Biochemist: The target is the SCP2 sterol-binding domain-containing protein from Hamadaea, possibly just one domain of it: MSNPTEAFFTELADRGQDPRLAGASGALRIDVHTDGDLAGKPSGHWLITFGDGEVAVARGKAPADCVVQITDDLLDRLVTGEANGMASVLRGAMSIQGDIELPIQLQRIFPGPPASRVSALEASGSAS

The starting minibinder is: NPDAGLSKKERRRRRRERRRERNLKIALKFARLLVKKTIKEARKTEEGKERLKEYKEGLQNVPEEIEKEVNKLYKLAEKVLKELQ

Predicted complex (target, then binder):
Amino acid sequence: MSNPTEAFFTELADRGQDPRLAGASGALRIDVHTDGDLAGKPSGHWLITFGDGEVAVARGKAPADCVVQITDDLLDRLVTGEANGMASVLRGAMSIQGDIELPIQLQRIFPGPPASRVSALEASGSAS
Amino acid sequence: NPDAGLSKKERRRRRRERRRERNLKIALKFARLLVKKTIKEARKTEEGKERLKEYKEGLQNVPEEIEKEVNKLYKLAEKVLKELQ
């Protein structure tokens, strides 16, 4: 047990299925960065493949229909519900290349905001 | 090659600017798709209505061009949601 991102993807892989992904299919790669330069070399990779309600998670750089560039800190906040992934794309805090529909389809597997985060959103997000 | 004759520093700056422009175009396309799909869900479910509210409330500190486009789409979404009542 290391960090929230590893815990999230381990649990997702162990389930191997998610009904919220029924009717969706594709491969999305997440390139993880330890700094703010999302055009630089990522330090890690996650690959999510899904189809017919099934889901698999792998490490490593592989071709995908959509590639997301994100910092490790922001990804930790996404998998805990402390940040909203779609809003993060719009802010430029993460970037998308390829099939932009896939992140919208996959957002359902990420947790919704906790009660404290809802209060922070109402207060213009000044607390993180 | 539009970068011909530029210093190494200037070529790096021009490449960063082109990347920013491409990323902005992608983000605008994403914003239009996201709002349209979320409106569709909001017509059918309470979860979709809550998601639409969450996205709108989460749109702080976004580039001005994105903010304008998303706000326009949200005004349309509010009108559509009122008509469904």

Structural biologist: Nothing here has been assayed, so all structures and effects on binding are a model's predictions.

Biochemist: What does P63A do to the binder?

Structural biologist: It is predicted to weaken binding greatly. P63 sits in a loop and rests against the target's R91; with alanine, the binder has no reliable placement. Proline restricts the backbone, so it may hold this loop in shape. The starting design remains the current lead.

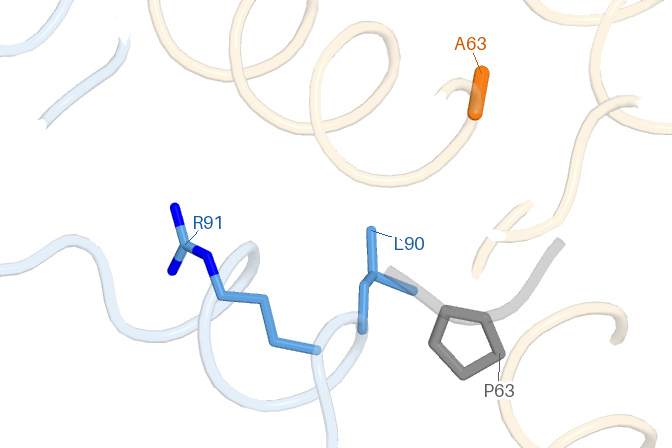
P63A overlaid on the earlier pose near target L90 and R91, with the old side chain gray, the new one orange and target residues blue. Each close-up shows one of several predicted models, with close polar atoms joined by dashes; the description keeps to bonds found in a majority of the models.

Biochemist: And R51Y, in the binder's second helix?

Structural biologist: Predicted binding is much weaker. R51 only grazes the target's Q107, yet the tyrosine version finds no dependable pose. That faint contact explains little, though a rigid ring may be a poor substitute for arginine's flexible reach and charge.

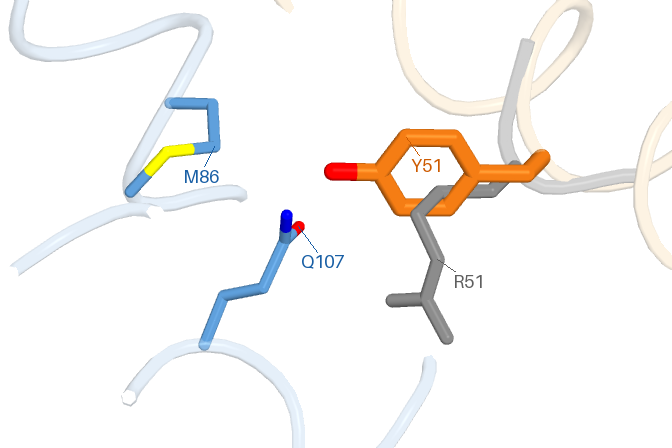
R51Y overlaid on the earlier pose, with target M86 and Q107.

Biochemist: The next candidate combines R19E, L33D and L34I in the first helix.

Structural biologist: Together they are predicted to weaken binding, and the pose becomes uncertain. R19 merely brushes the target's A39, but L33 lies against its I100, E101 and I104, and L34 against its M86 and I104. Aspartate could repel E101 and isoleucine could fit differently, though I can't separate the effects.

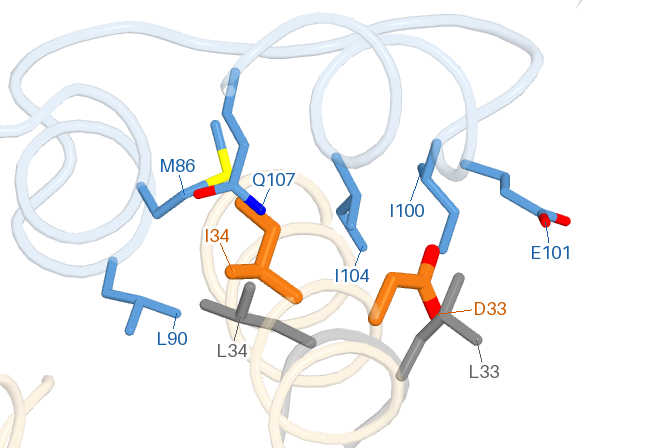
L33D and L34I overlaid on the earlier pose, with target M86, I100, E101 and I104.

Biochemist: What about V62Q, in the binder's loop?

Structural biologist: The model predicts a large weakening of binding. V62 nestles against the target's L90 and R91, and glutamine leaves no trustworthy arrangement. A longer, polar side chain is probably ill suited to covering that leucine.

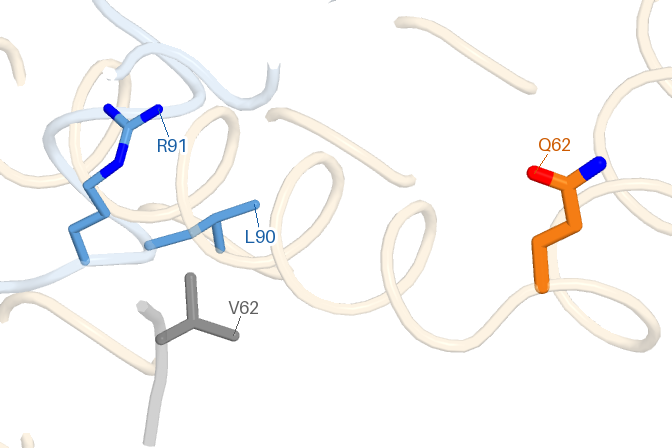
V62Q overlaid on the earlier pose, with target L90 and R91.

Biochemist: How does K29L fare?

Structural biologist: It is predicted to weaken binding. K29, in the first helix, leans on the target's I100. Leucine looks like a natural partner for isoleucine, but the complex is no longer well defined. Lysine may suit an interface edge, offering carbons to I100 while its charge stays in water.

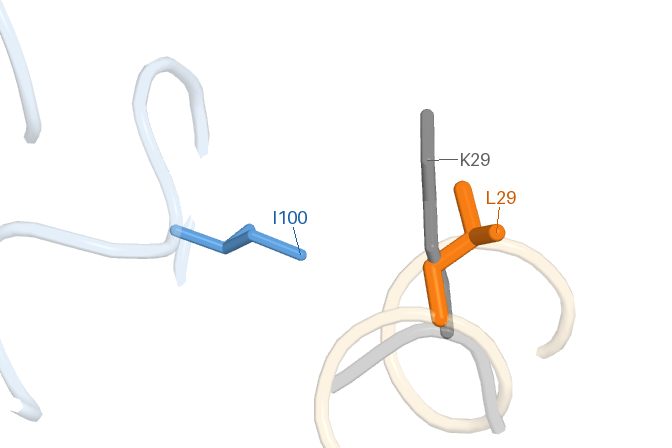
K29L beside target I100.

Biochemist: Suppose we take R51Q, Y55N and L59Y together.

Structural biologist: Expected binding weakens sharply, with no settled pose. Besides R51's light contact, this alters Y55, which meets the target's N84 and M86 and hydrogen-bonds to its Q107, and the loop's L59, which touches target L90. Asparagine lacks the ring's reach, and tyrosine at 59 may crowd the site, but any of the three could be responsible.

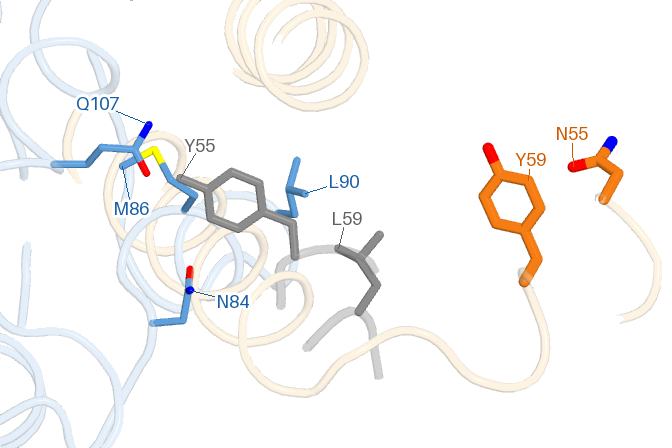
Y55N and L59Y overlaid on the earlier pose, with target N84, M86, L90 and Q107.

Biochemist: What happens with G58R?

Structural biologist: It is predicted to weaken binding severely. G58, at the end of the second helix, makes a backbone hydrogen bond to the target's R91. With arginine, the model cannot place the binder convincingly. Added bulk and a positive charge near R91 could both hinder that close approach.

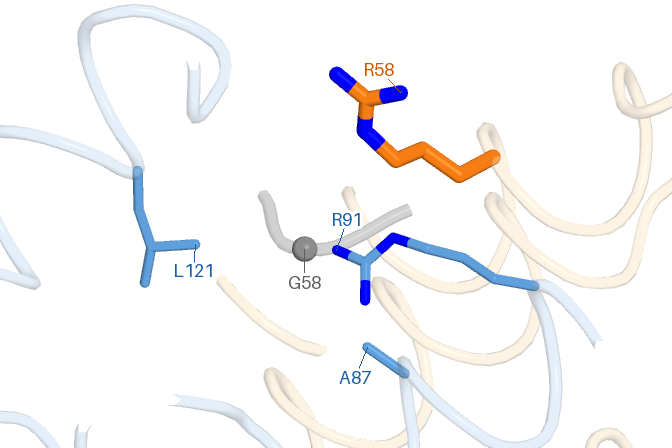
G58R overlaid on the earlier pose, with target A87, R91 and L121.

Biochemist: Now A27V, L33H and Y55F?

Structural biologist: This set is predicted to weaken binding, leaving the docking in doubt. Valine enlarges A27, which just reaches the target's L90. Histidine puts a polar ring where leucine meets target I100 and I104, and phenylalanine removes a hydroxyl that could supply Y55's bond to target Q107. Each is a plausible cost.

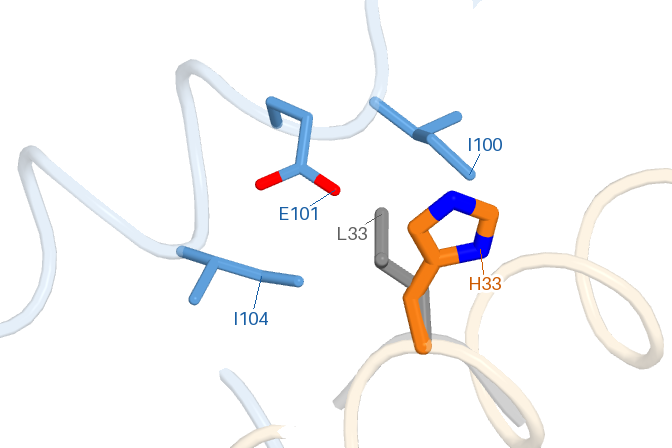
L33H beside target I100, E101 and I104.

Biochemist: And L33F with R51H and V70Y?

Structural biologist: Binding is again predicted to weaken, and no clear pose emerges. All three introduce rings: at 33 by the target's isoleucines, at 51 by its Q107, and at 70, in the third helix, where valine skims its L90. Shape may be the problem, but no change is isolated.

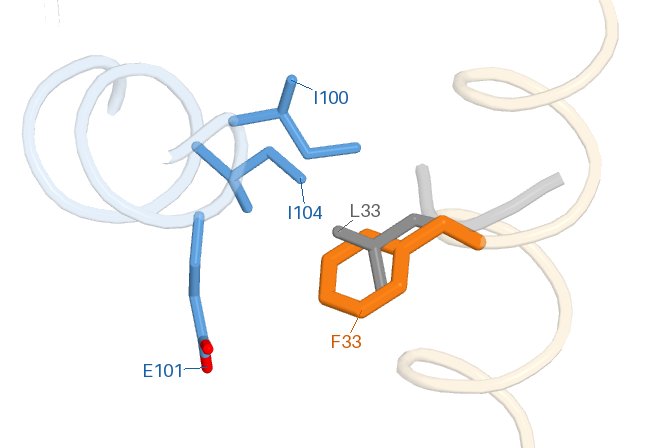
L33F beside target I100, E101 and I104.

Biochemist: What comes of A31Y, L33S and R51G?

Structural biologist: They are predicted to weaken binding considerably, with the binder's position unresolved. A31 lies just within reach of the target's L90, where tyrosine may not fit. Serine offers target I100 and I104 little nonpolar surface, and glycine removes R51's side chain while potentially loosening its helix.

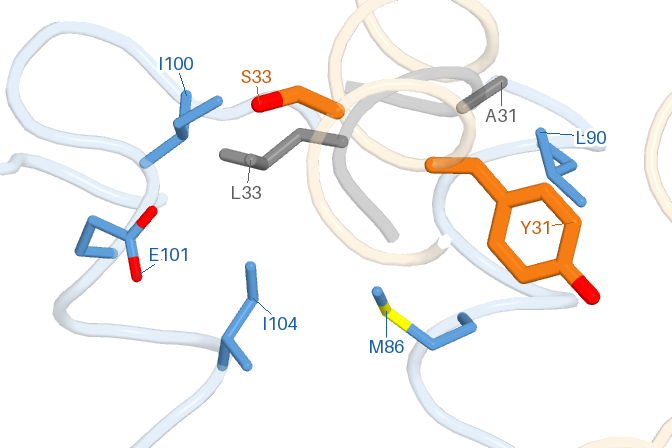
A31Y and L33S, with target M86, L90, I100, E101 and I104.

Biochemist: What does R19K do?

Structural biologist: It is predicted to strengthen binding greatly, and this candidate becomes the current lead. Lysine keeps the charge and, like arginine, hardly reaches the target's A39, so the local contact doesn't explain the gain. The differences lie further along the first helix: I26 now meets target I96, and A27 sits against target V89 and L90. Meanwhile F30 loses its packing with target I100, and L33 and K37 lose theirs with target E101. The helix may be seated a little differently.

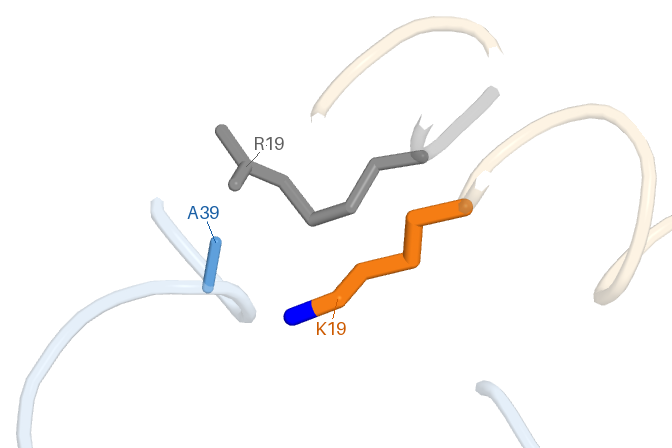
R19K beside target A39.

Biochemist: With K19 in place, what about L28F?

Structural biologist: Predicted binding weakens drastically. L28, in the first helix, has only a glancing contact with the target's L90, yet phenylalanine leaves no credible pose. The ring might disturb the binder's own packing; the interface contacts don't say.

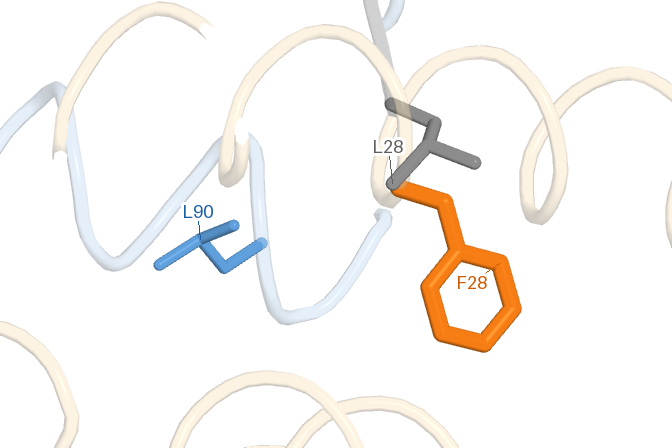
L28F beside target L90.

Biochemist: How about L34F, N61D and V70L?

Structural biologist: The combination is predicted to weaken binding. In the current lead, L34 touches the target's M86, I104 and Q107; phenylalanine trades M86 for P103. D61 keeps the loop's backbone hydrogen bond to target R91, and L70 keeps valine's contact with target L90. Elsewhere, F30 loses target P103 and I104, and I26 loses target I96. The new ring may displace F30, one turn away, although the other changes could contribute.

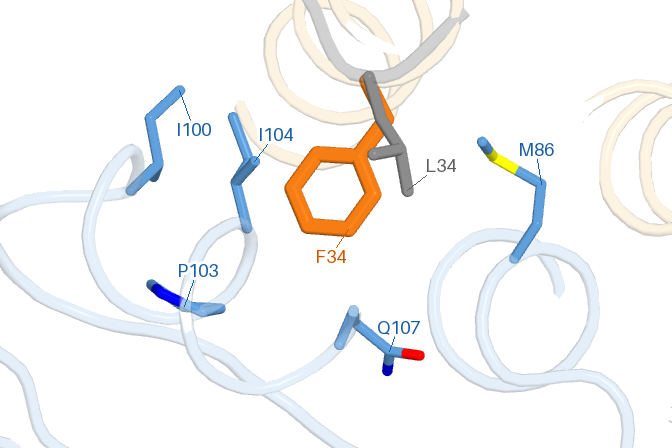
L34F among target M86, I100, P103, I104 and Q107.

Biochemist: And I26M alone?

Structural biologist: Predicted binding is essentially unchanged, so the current lead stays. Methionine keeps isoleucine's contact with the target's I96 and also reaches its I100. Either nonpolar side chain seems acceptable here, and an extra contact need not bring a gain.

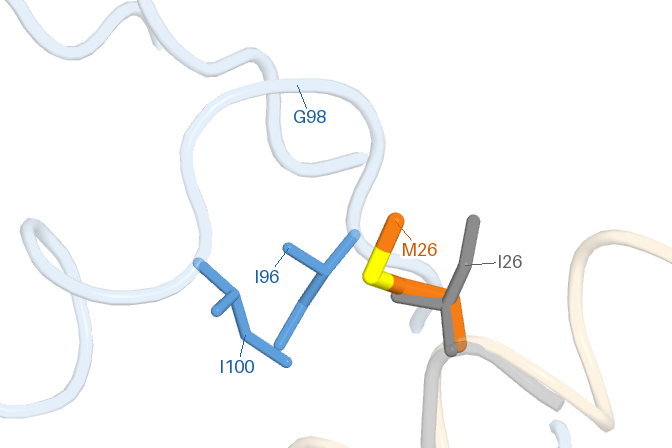
I26M beside target I96, G98 and I100.

Biochemist: What is the effect of E41Y?

Structural biologist: It is predicted to weaken binding markedly. E41, in the first helix, forms a salt bridge with the target's R108. Neutral tyrosine cannot replace that charge pairing, which probably explains why the model loses a definite pose.

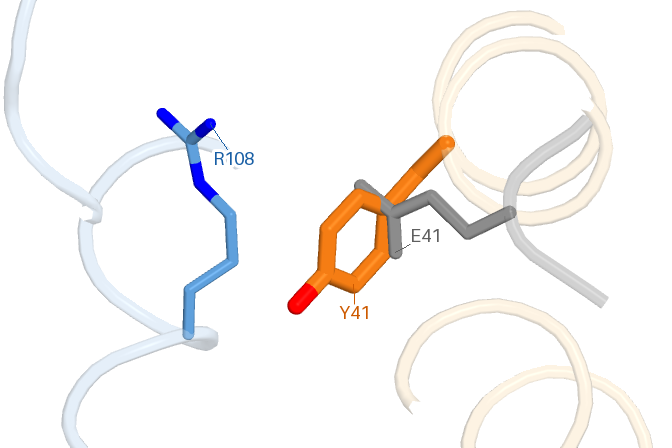
E41Y beside target R108.

Biochemist: And E57H, in the second helix?

Structural biologist: A steep weakening of binding is predicted. E57 lightly touches the target's N84, S116 and S119, whereas histidine holds no lasting contact. The pose shifts, and the binder's N61 loses its backbone hydrogen bond to target R91. Glutamate may help position the neighboring loop despite its marginal contacts.

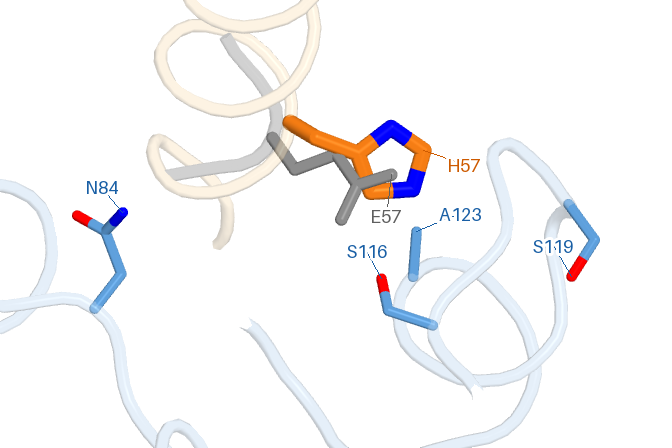
E57H near target N84, S116, S119 and A123.

Biochemist: What about N23Q, L33K and E54G together?

Structural biologist: They are predicted to strengthen binding, and all three carry forward in the current lead. Q23 gives up asparagine's faint contacts with the target's S95 and Q97. K33 still lies along target I100 and I104, as leucine does, and adds a salt bridge to target E101. G54 sheds glutamate's contacts with target P113 and S116 but keeps the backbone hydrogen bond to target N84.

Elsewhere, the binder's E47 gains a salt bridge to target R108, and R51 hydrogen-bonds to target Q107, at the price of nearing R108's like charge. I26 loses target I96. Lysine suits a site that mixes nonpolar and acidic groups, and glycine may let the second helix settle closer, but no single change can take the credit.

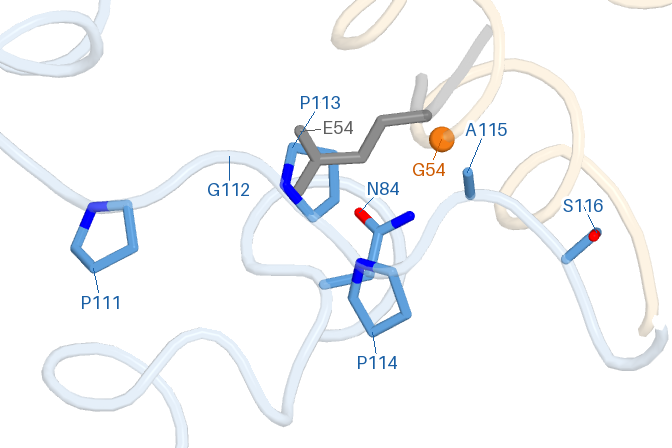
E54G beside target N84 and the loop from P111 to S116.

Biochemist: How does L24F compare with that?

Structural biologist: It leaves predicted binding about the same and is not kept. L24, in the first helix, is at the fringe of the target's L90, and phenylalanine makes no consistent target contact. The position seems peripheral.

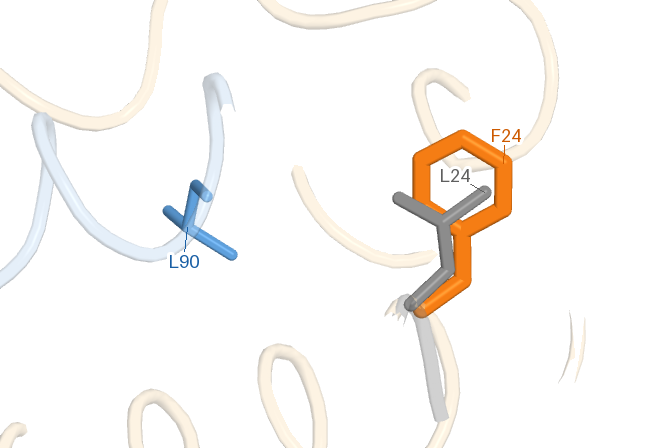
L24F near target L90.

Biochemist: Which design comes out best overall?

Structural biologist: The one carrying R19K, N23Q, L33K and E54G. It is predicted to bind far more strongly than the start, with a confidently modelled interface. Its sequence is: NPDAGLSKKERRRRRRERKRERQLKIALKFARKLVKKTIKEARKTEEGKERLKGYKEGLQNVPEEIEKEVNKLYKLAEKVLKELQ

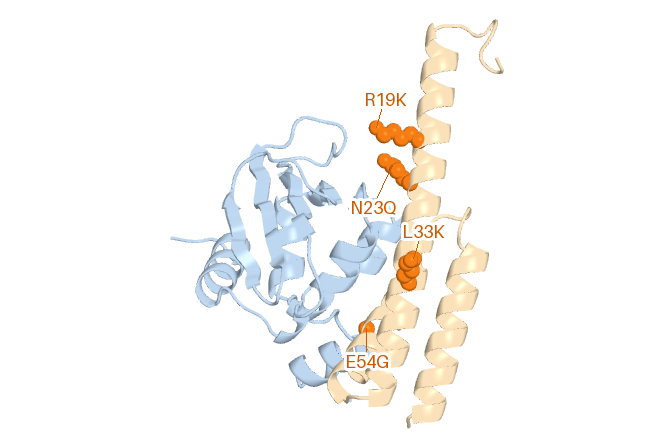
The final complex, with the target pale blue, the binder pale orange and side chains that differ from the start as orange spheres.

Biochemist: So what does this target want from a binder?

Structural biologist: The predictions favor nonpolar side chains of well-matched size over the target's M86, V89, L90, I96, P103 and I104. The binder's F30 and L34 cover much of that surface, with small alanines at 27 and 31, while L59, V62, I66 and V70 close around target M86 and L90.

At the edges, they favor lysines at binder positions 29 and 33 along target I100, with K33 also pairing with E101, and glutamates at 41 and 47 facing target R108. The binder's R51 hydrogen-bonds to target Q107 and the nearby backbone, while its Y55 combines packing against target M86 and P113 with a hydrogen bond to Q107. Keep G58 and P63 around the loop whose backbone engages target R91, and K19, although its benefit is unexplained.

The predictions argue against a polar side chain at 62, losing the acid at 41, and assuming that light contact means spare room: new rings at 28, 51 and 57 each weaken modelled binding greatly.